The target is an antibiotic biosynthesis monooxygenase from Alteromonadales.

Target sequence (residues written without a prefix): MITRKWTAPIPTSKRDEYIDYIMQTGFADYKSTKGNIGAFLTLEEKDNKLYFTTLTFWDSYESIKNFAGENYHLAKYYPKDDDFLIDKPKYVEHQEVVYGNSEAIRMDT

Starting antibody Fv (H: for heavy and L: for light, each numbered sequentially): VH: QVQLVQSGAELKKPGASVKLSCKASGYTFTDYLMSWVKQATGQGLEWIGEIDPEEDYTYYNEKFKGRATLTADKSTSTAYMELRSLRSEDSAVYFCARGGGSTDFDIWGTGTTVTVSS VL: DIQMTQSPSSLSASVGDRVTITCKASDHINGFLAWYQQKPGQAPRLLISGADKLQTGVPSRFSGSGTGKDYTLTISSLQPEDFATYYCQQSRNFPATFGGGTKVEIK

The predicted pose of the binder on its target:
Amino acid sequence: MITRKWTAPIPTSKRDEYIDYIMQTGFADYKSTKGNIGAFLTLEEKDNKLYFTTLTFWDSYESIKNFAGENYHLAKYYPKDDDFLIDKPKYVEHQEVVYGNSEAIRMDT
Amino acid sequence: QVQLVQSGAELKKPGASVKLSCKASGYTFTDYLMSWVKQATGQGLEWIGEIDPEEDYTYYNEKFKGRATLTADKSTSTAYMELRSLRSEDSAVYFCARGGGSTDFDIWGTGTTVTVSS
Amino acid sequence: DIQMTQSPSSLSASVGDRVTITCKASDHINGFLAWYQQKPGQAPRLLISGADKLQTGVPSRFSGSGTGKDYTLTISSLQPEDFATYYCQQSRNFPATFGGGTKVEIK
């Protein structure tokens, strides 16, 4: 199991609009990509910005490539991300999960 | 001003190789992917592949895999495409374009005409 | 590969006409669509990104729309400088693919 982690800042005034956008784009794609195990959207307010993190879980690097392309280290951006993001990281982080002790957490909305 | 300036026209025989250059200026070369795009005379556009100049990672359209090689030189802000085993159907204008296969292409090079004839 | 079917392949129009060009993807591309203009002997020029986002310096008579598989470029009042070939391009899935082009000619 592999995590893919992306973090970027947005203006605090765009919180709800961005959440709606990322649910229709990135999180819709996570759900529809074979080998995605789960995804979390988290936020932290810092320095008058909201730092959003996508933390996603995948069964293989092959599944990540089906989402992100062959150069899977590159961040994947959606057509209107520039309307929200203050800064756009070029790369994302991947880590191997070596231990987990949790049942699935679901925040259905 | 952001520019991509490409090397001059090439006349080649079948079976030869060609190496095209694309010099970037006006932006940080390693911040963006660079793609190459083929346009045969009177034909549409075809994506060849991309390079990440920061990490030298490449990805190719399967149609060109094994014949095209993309490279980049950070020190001169120049991208290169080598095309081997040239055929008459490789006669085309070749563009470099800023972006990748998962993006649009917001800056295009001037184009290099390659003519392959016996 | 996602195939992009662009129509019409050519059209004739007069200055002042409203022109509509369509692009249909073989699978859902959900706004990962760009439009380009190309004049003879020139490189393509990006007009619209994200299906409907007009690029800086592009006249407001150009607009894009569409969702899912079906996308449209509209020129509200055709000008002499708009006679060119137009291409759509998807960036949803590798490899990036282009429509076959629409040549807009003077009537």

Nothing here is measured in an experiment: the structures and the effects on binding are all computational predictions.

Step 1 combines H:Y32G, H:Y59R and L:F94Y, and the variant ranks worse than the starting design. Before the change, H:Y32 only grazes K90, H:Y59 lies against E70, and L:F94 rests on G69. The mutations remove the first ring, replace the second with a flexible cation and add a hydroxyl to the third. Arginine beside E70 sounds attractive, but the variant has no reliable bound pose in which to check that pairing, and the loss cannot be assigned to any one mutation. The starting design remains the current lead.

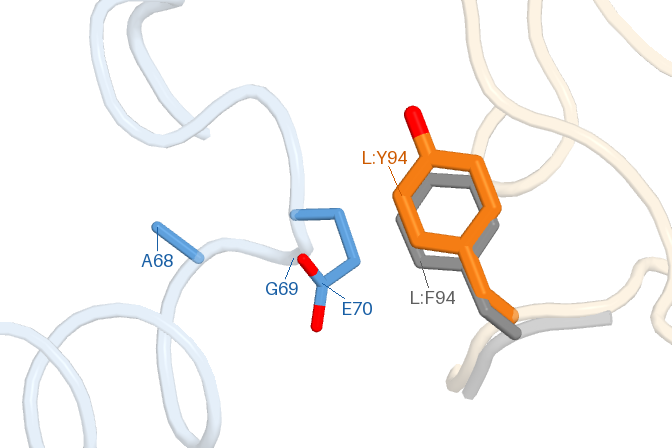
L:F94Y near target A68, G69 and E70, with the variant laid onto the earlier design's pose; in the close-ups the old side chain is gray, the new one orange and target residues blue. Throughout, dashed lines are the polar contacts of just the one model drawn; the text counts only contacts that most of the models share.

Step 2 makes the single mutation L:D52S in CDR-L2, which gives a predicted loss. The aspartate forms a salt bridge with K80 in the current lead. Serine is still polar, but it is shorter and uncharged, and with it the Fv cannot be placed on the target with confidence. The likely reading is that the starting interface depends on this charge pair.

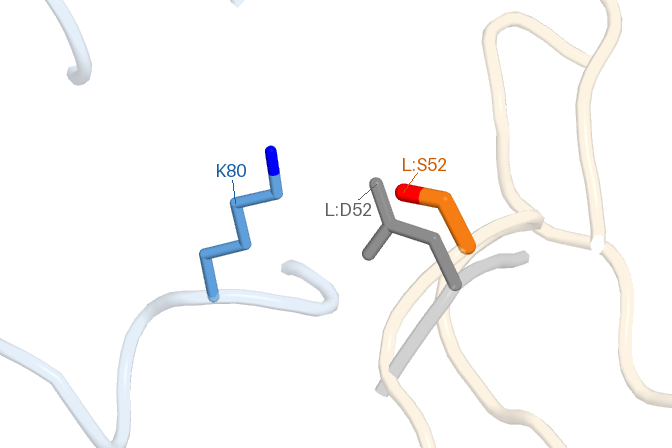
L:D52S beside target K80.

In step 3, H:D31Q, L:G50D and L:F94I together come out far behind in the prediction. H:D31 originally brushes K90, L:G50 sits at the edge of P79 and K80, and the L:F94 ring covers G69. No dependable pose emerges for the variant. Losing an acid near K90, crowding the space around a glycine or trading a flat ring for a branched side chain could each contribute, but this step does not separate them.

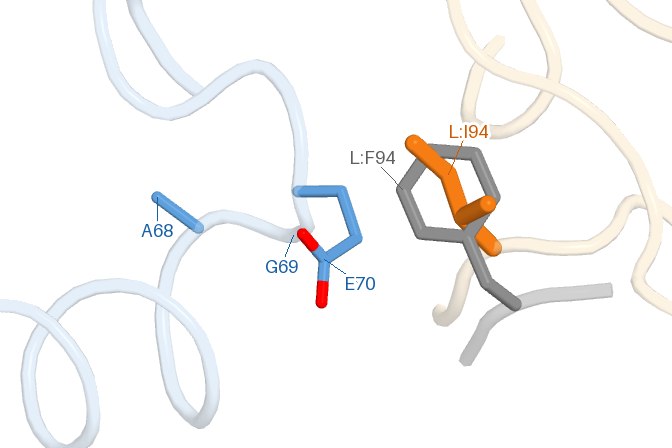
L:F94I with target A68, G69 and E70.

Step 4 tries H:D31W, H:Y59H and L:R92W, and the result ranks far worse. Along with adding bulk near K90 and shrinking the ring against E70, it removes the salt bridge between L:R92 and D29. Tryptophan offers plenty of surface but no charge to answer that carboxylate. This makes it a reasonable suspect, though with several mutations and no trustworthy pose the cause stays open.

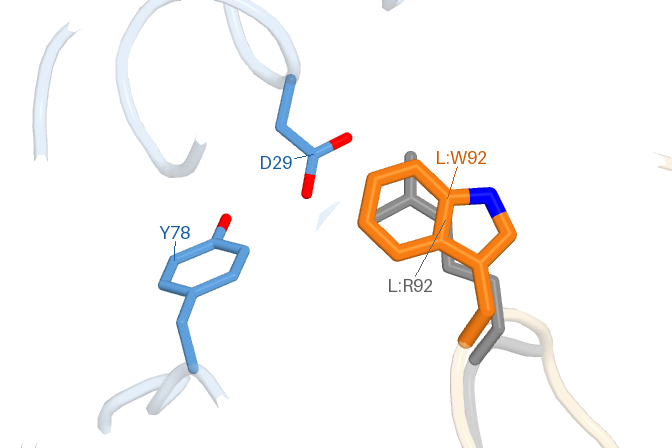
L:R92W next to target D29 and Y78.

Step 5 tests L:R92Q alone, and the predicted loss is large. L:R92 has a mixed environment in CDR-L3: it pairs with D29 but also sits near the positive K76. Glutamine would remove both the attraction and the repulsion while staying long and polar. Since the variant no longer settles into a convincing pose, the pairing with D29 appears to be worth much more than any relief near K76.

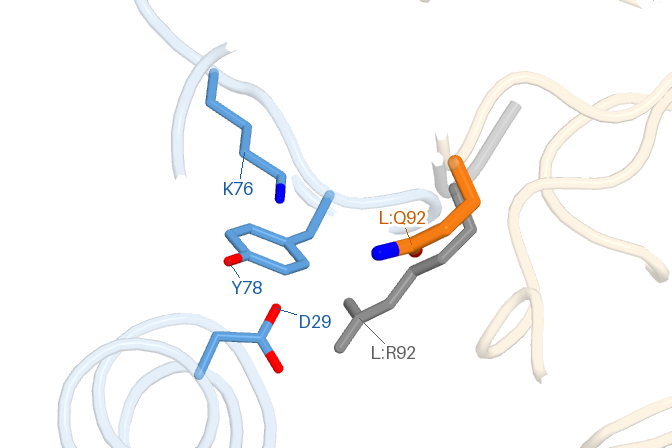
L:R92Q among target D29, K76 and Y78.

With L:F94E in step 6, the modelled interface improves. Glutamate keeps the contact that phenylalanine makes with G69 and adds a hydrogen bond to the backbone of E70. Glycine leaves the main chain of this target loop accessible, so a side chain that accepts hydrogen bonds can plausibly use it better than a nonpolar ring. An acid next to E70 looks unpromising on charge alone, which is why it matters that the partner is the backbone. L:F94E is carried forward in the current lead.

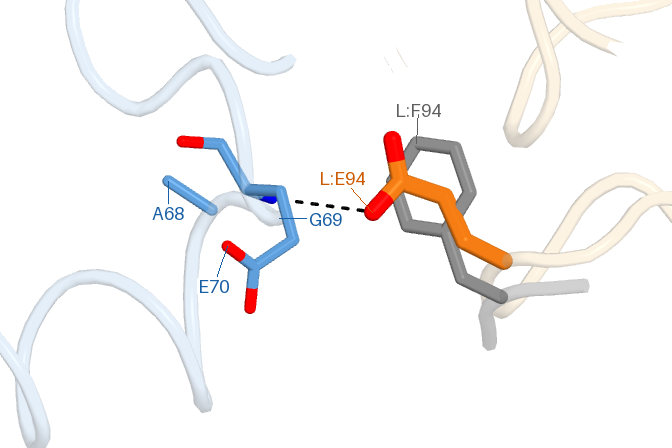
L:F94E against target A68, G69 and E70.

Step 7 introduces H:G101M in CDR-H3 and ranks about level with the current lead. The glycine has no consistent contact with the target, whereas methionine reaches Y77 and K90. A flexible hydrophobic chain is a sensible partner for an aromatic ring and the aliphatic part of a lysine, so the contacts do not explain why no gain follows. The mutation is not kept.

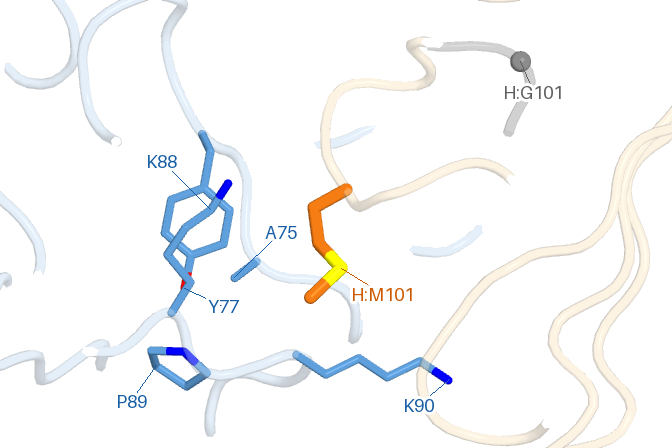
H:G101M with target A75, Y77, K88, P89 and K90, the old binder laid onto the new pose.

Step 8 pairs H:F105L with L:E94Q, and the modelled interface deteriorates. Neither phenylalanine nor leucine at H:105 engages the target steadily. L:Q94 loses the backbone hydrogen bond and only skims G69 and E70, and a new hydrogen bond from H:S102 to the Y77 backbone does not make up the difference. This suggests that the loop prefers a carboxylate to a neutral amide of similar size, although H:F105L could also matter through packing inside the Fv.

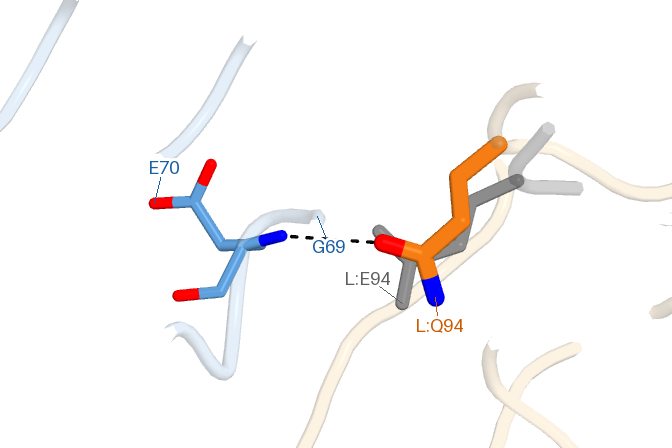
L:E94Q beside target G69 and E70.

For step 9 the mutations are H:L33V and H:E54R, and they bring a large predicted loss. In the current lead, H:L33 makes a hydrophobic contact with L74, and H:E54 lies against Y91. Valine may be too short to reach L74, while arginine reverses a charge in the acidic stretch of CDR-H2 that receives K90. Either could be damaging, and the variant's pose is too uncertain to tell which.

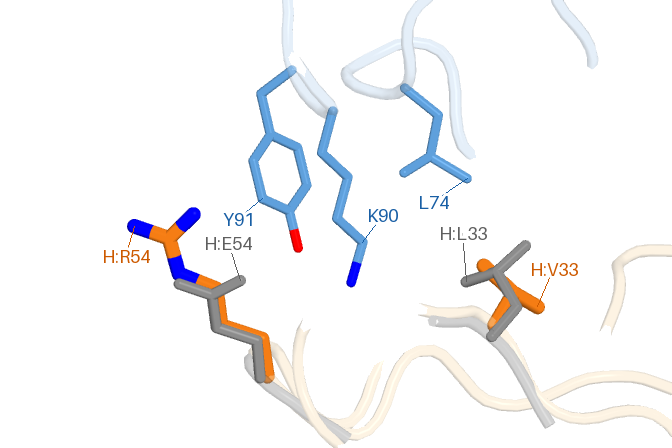
H:E54R and H:L33V with target L74, K90 and Y91.

Step 10, H:Y59N with L:G31E, comes out ahead in the prediction. Asparagine maintains the contact with E70 using a much smaller side chain, so H:59 does not need an aromatic ring. In CDR-L1, glutamate turns a glancing approach to P79 into real packing, presumably through its methylene groups. That is the more visible change, but neither mutation is tested alone, so they share the credit. Both join L:F94E in the current lead.

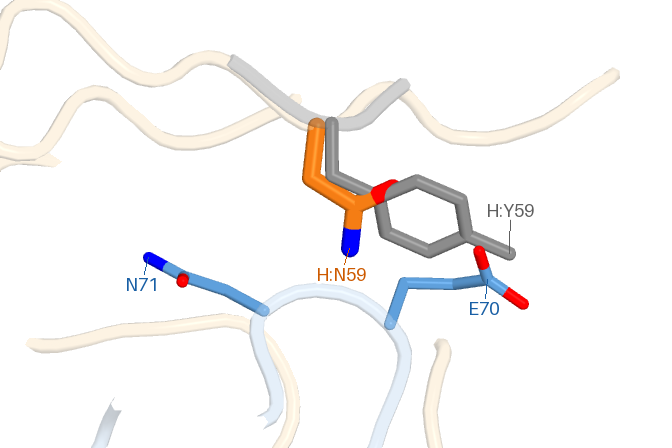
H:Y59N near target E70 and N71.

Step 11 puts H:D31W and H:L33Y into CDR-H1, and the design falls far behind the current lead in the prediction. H:D31 is only in marginal contact with K90, while H:L33 sits against L74. With large aromatics at both positions, no credible pose is found, and crowding is one possible cause. Both replacements of H:L33 so far, one smaller and one larger, occur in heavily penalized variants, though each comes with another mutation.

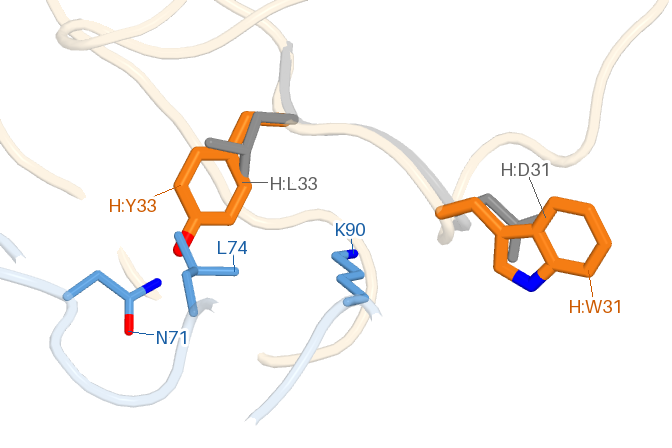
H:D31W and H:L33Y near target N71, L74 and K90, with the variant laid onto the earlier design's pose.

H:N59L in step 12 leaves the ranking essentially unchanged. Leucine lies against E70 just as asparagine does. The two are similar in size and very different in polarity, which suggests that this contact is simple packing with little need for the amide. The current lead keeps H:N59.

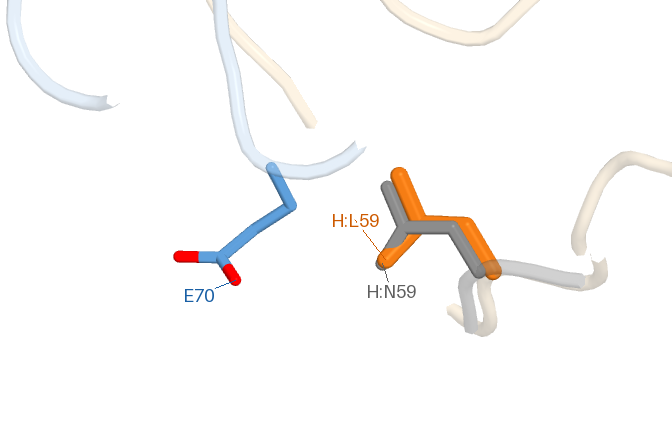
H:N59L beside target E70.

Step 13 is L:F32Y, and it ranks worse. The ring still lies on Y78 and P79, and the tyrosine even adds a hydrogen bond to the backbone of Y77, so the contacts do not account for the loss. One possibility is that stripping water from the hydroxyl costs more than the bond returns. An extra hydrogen bond in a model does not guarantee a better design, and L:F32 stays.

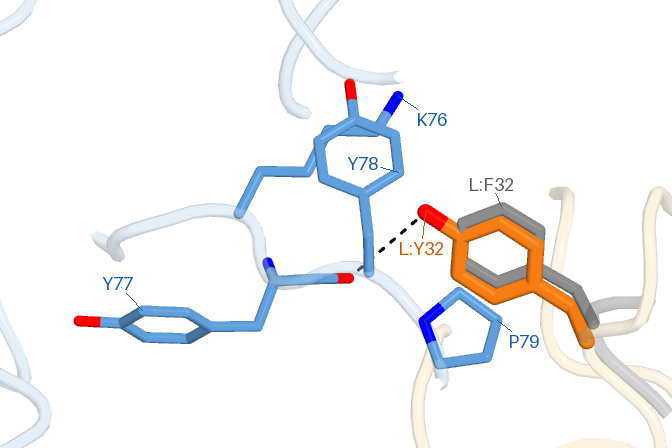
L:F32Y with target K76, Y77, Y78 and P79.

Step 14 combines H:G101M, L:N30R and L:R92Y, for a predicted gain. L:N30 scarcely reaches P79, but arginine there lies against D29, forms a salt bridge with it and hydrogen bonds to the backbone of Q24. Tyrosine at L:92 gives up that position's salt bridge, yet still holds D29 through packing and a hydrogen bond, with no positive charge beside K76. H:M101 settles against Y77, K88 and K90. Elsewhere, H:E54 gains a salt bridge with K90 and a hydrogen bond to Y91, and L:F32 extends its packing to Y77.

Compare this with step 5, where removing the L:92 charge alone is very costly. A reasonable inference is that D29 needs a cationic partner, and that L:30 can supply it while avoiding the conflict with K76. Methionine alone makes no difference on the earlier lead in step 7, but its share in this setting is unknown. All three mutations enter the current lead.

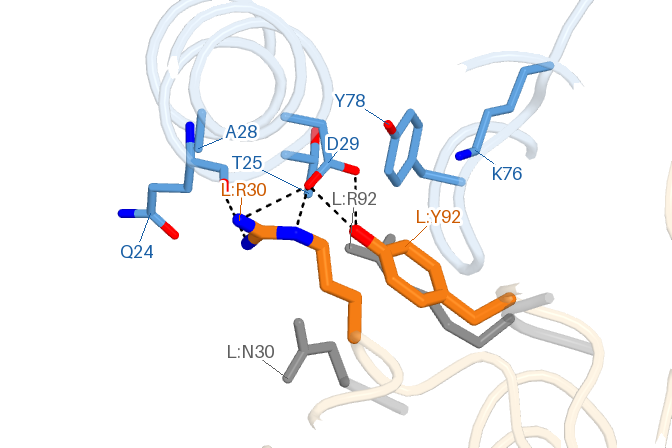
L:N30R and L:R92Y with target Q24, T25, A28, D29, K76 and Y78.

Step 15 makes L:G50F, and the modelled interface deteriorates. Glycine only just meets P79, while phenylalanine packs against it. Aromatic rings often sit well on proline, so that contact does not explain the result. The ring may crowd neighboring binder residues, or CDR-L2 may prefer a backbone shape that glycine adopts more easily. The glycine is retained.

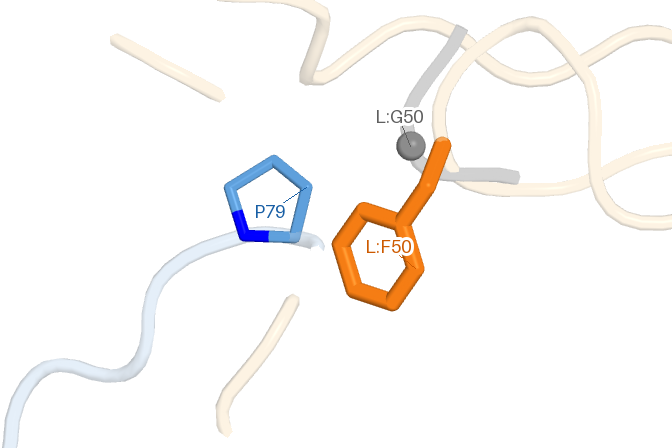
L:G50F next to target P79.

In step 16, the charge reversal L:K53E comes out about even in the prediction. The lysine forms a salt bridge with D83, and the glutamate has no lasting contact with the target. That bridge evidently contributes little here, perhaps because it is exposed to water and the replacement can turn away from the target's acids. The mutation is not adopted.

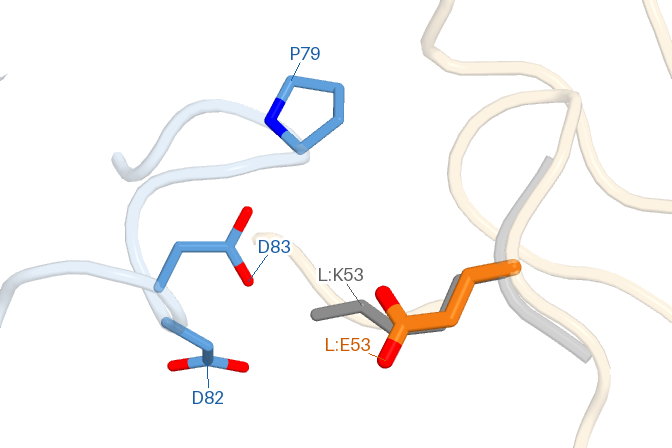
L:K53E near target P79, D82 and D83.

The best design overall is the one from step 14, carrying H:Y59N, H:G101M, L:N30R, L:G31E, L:R92Y and L:F94E. It ranks far better than the start, and its interface is predicted with confidence.

Final Fv: VH: QVQLVQSGAELKKPGASVKLSCKASGYTFTDYLMSWVKQATGQGLEWIGEIDPEEDYTNYNEKFKGRATLTADKSTSTAYMELRSLRSEDSAVYFCARGGMSTDFDIWGTGTTVTVSS VL: DIQMTQSPSSLSASVGDRVTITCKASDHIREFLAWYQQKPGQAPRLLISGADKLQTGVPSRFSGSGTGKDYTLTISSLQPEDFATYYCQQSYNEPATFGGGTKVEIK

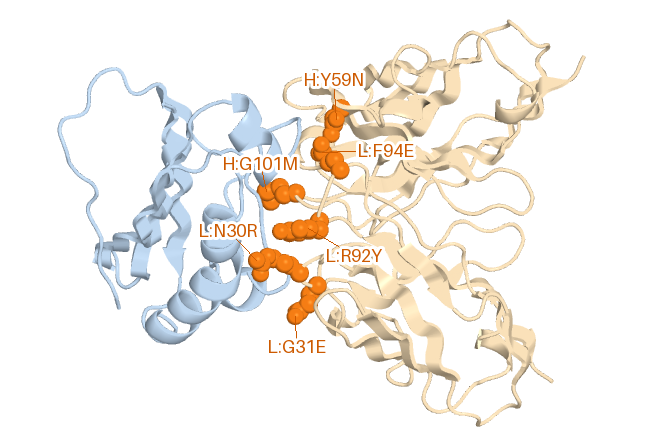
The whole final complex, with the target pale blue, the binder pale orange and the side chains that differ from the start as orange spheres.

For this target, the predictions favor a binder that answers K90 with acids and D29 with a base. On the heavy chain, H:D52 and H:E54 pair with K90 and hydrogen bond to Y91, supported by the H:T30 backbone at K90 and by H:E55 against Y91. On the light chain, the favored arrangement around D29 is arginine at L:30 with a neutral, hydrogen-bonding tyrosine at L:92. The target loop from G69 to N71 offers backbone hydrogen bonds, taken up by H:Y57 and by a glutamate at L:94, the only mutation here to give a predicted gain on its own.

The favored packing comes from leucine at H:33 against L74, phenylalanine at L:32 across Y77, Y78 and P79, and a medium-sized side chain at H:59, either asparagine or leucine. Methionine at H:101 fits without a demonstrated benefit of its own, and the salt bridge from L:53 appears dispensable. L:D52 matters in the starting design and L:E31 arrives with a gain, although neither is among the steady contacts of the final model.

The predictions argue against leaving D29 without a positive partner, adding a hydroxyl at L:32 or placing a large ring at L:50. With less certainty, because these mutations come only in combinations, they also disfavor resizing H:L33, putting tryptophan at H:31, reversing the charge of H:E54 and neutralizing L:E94.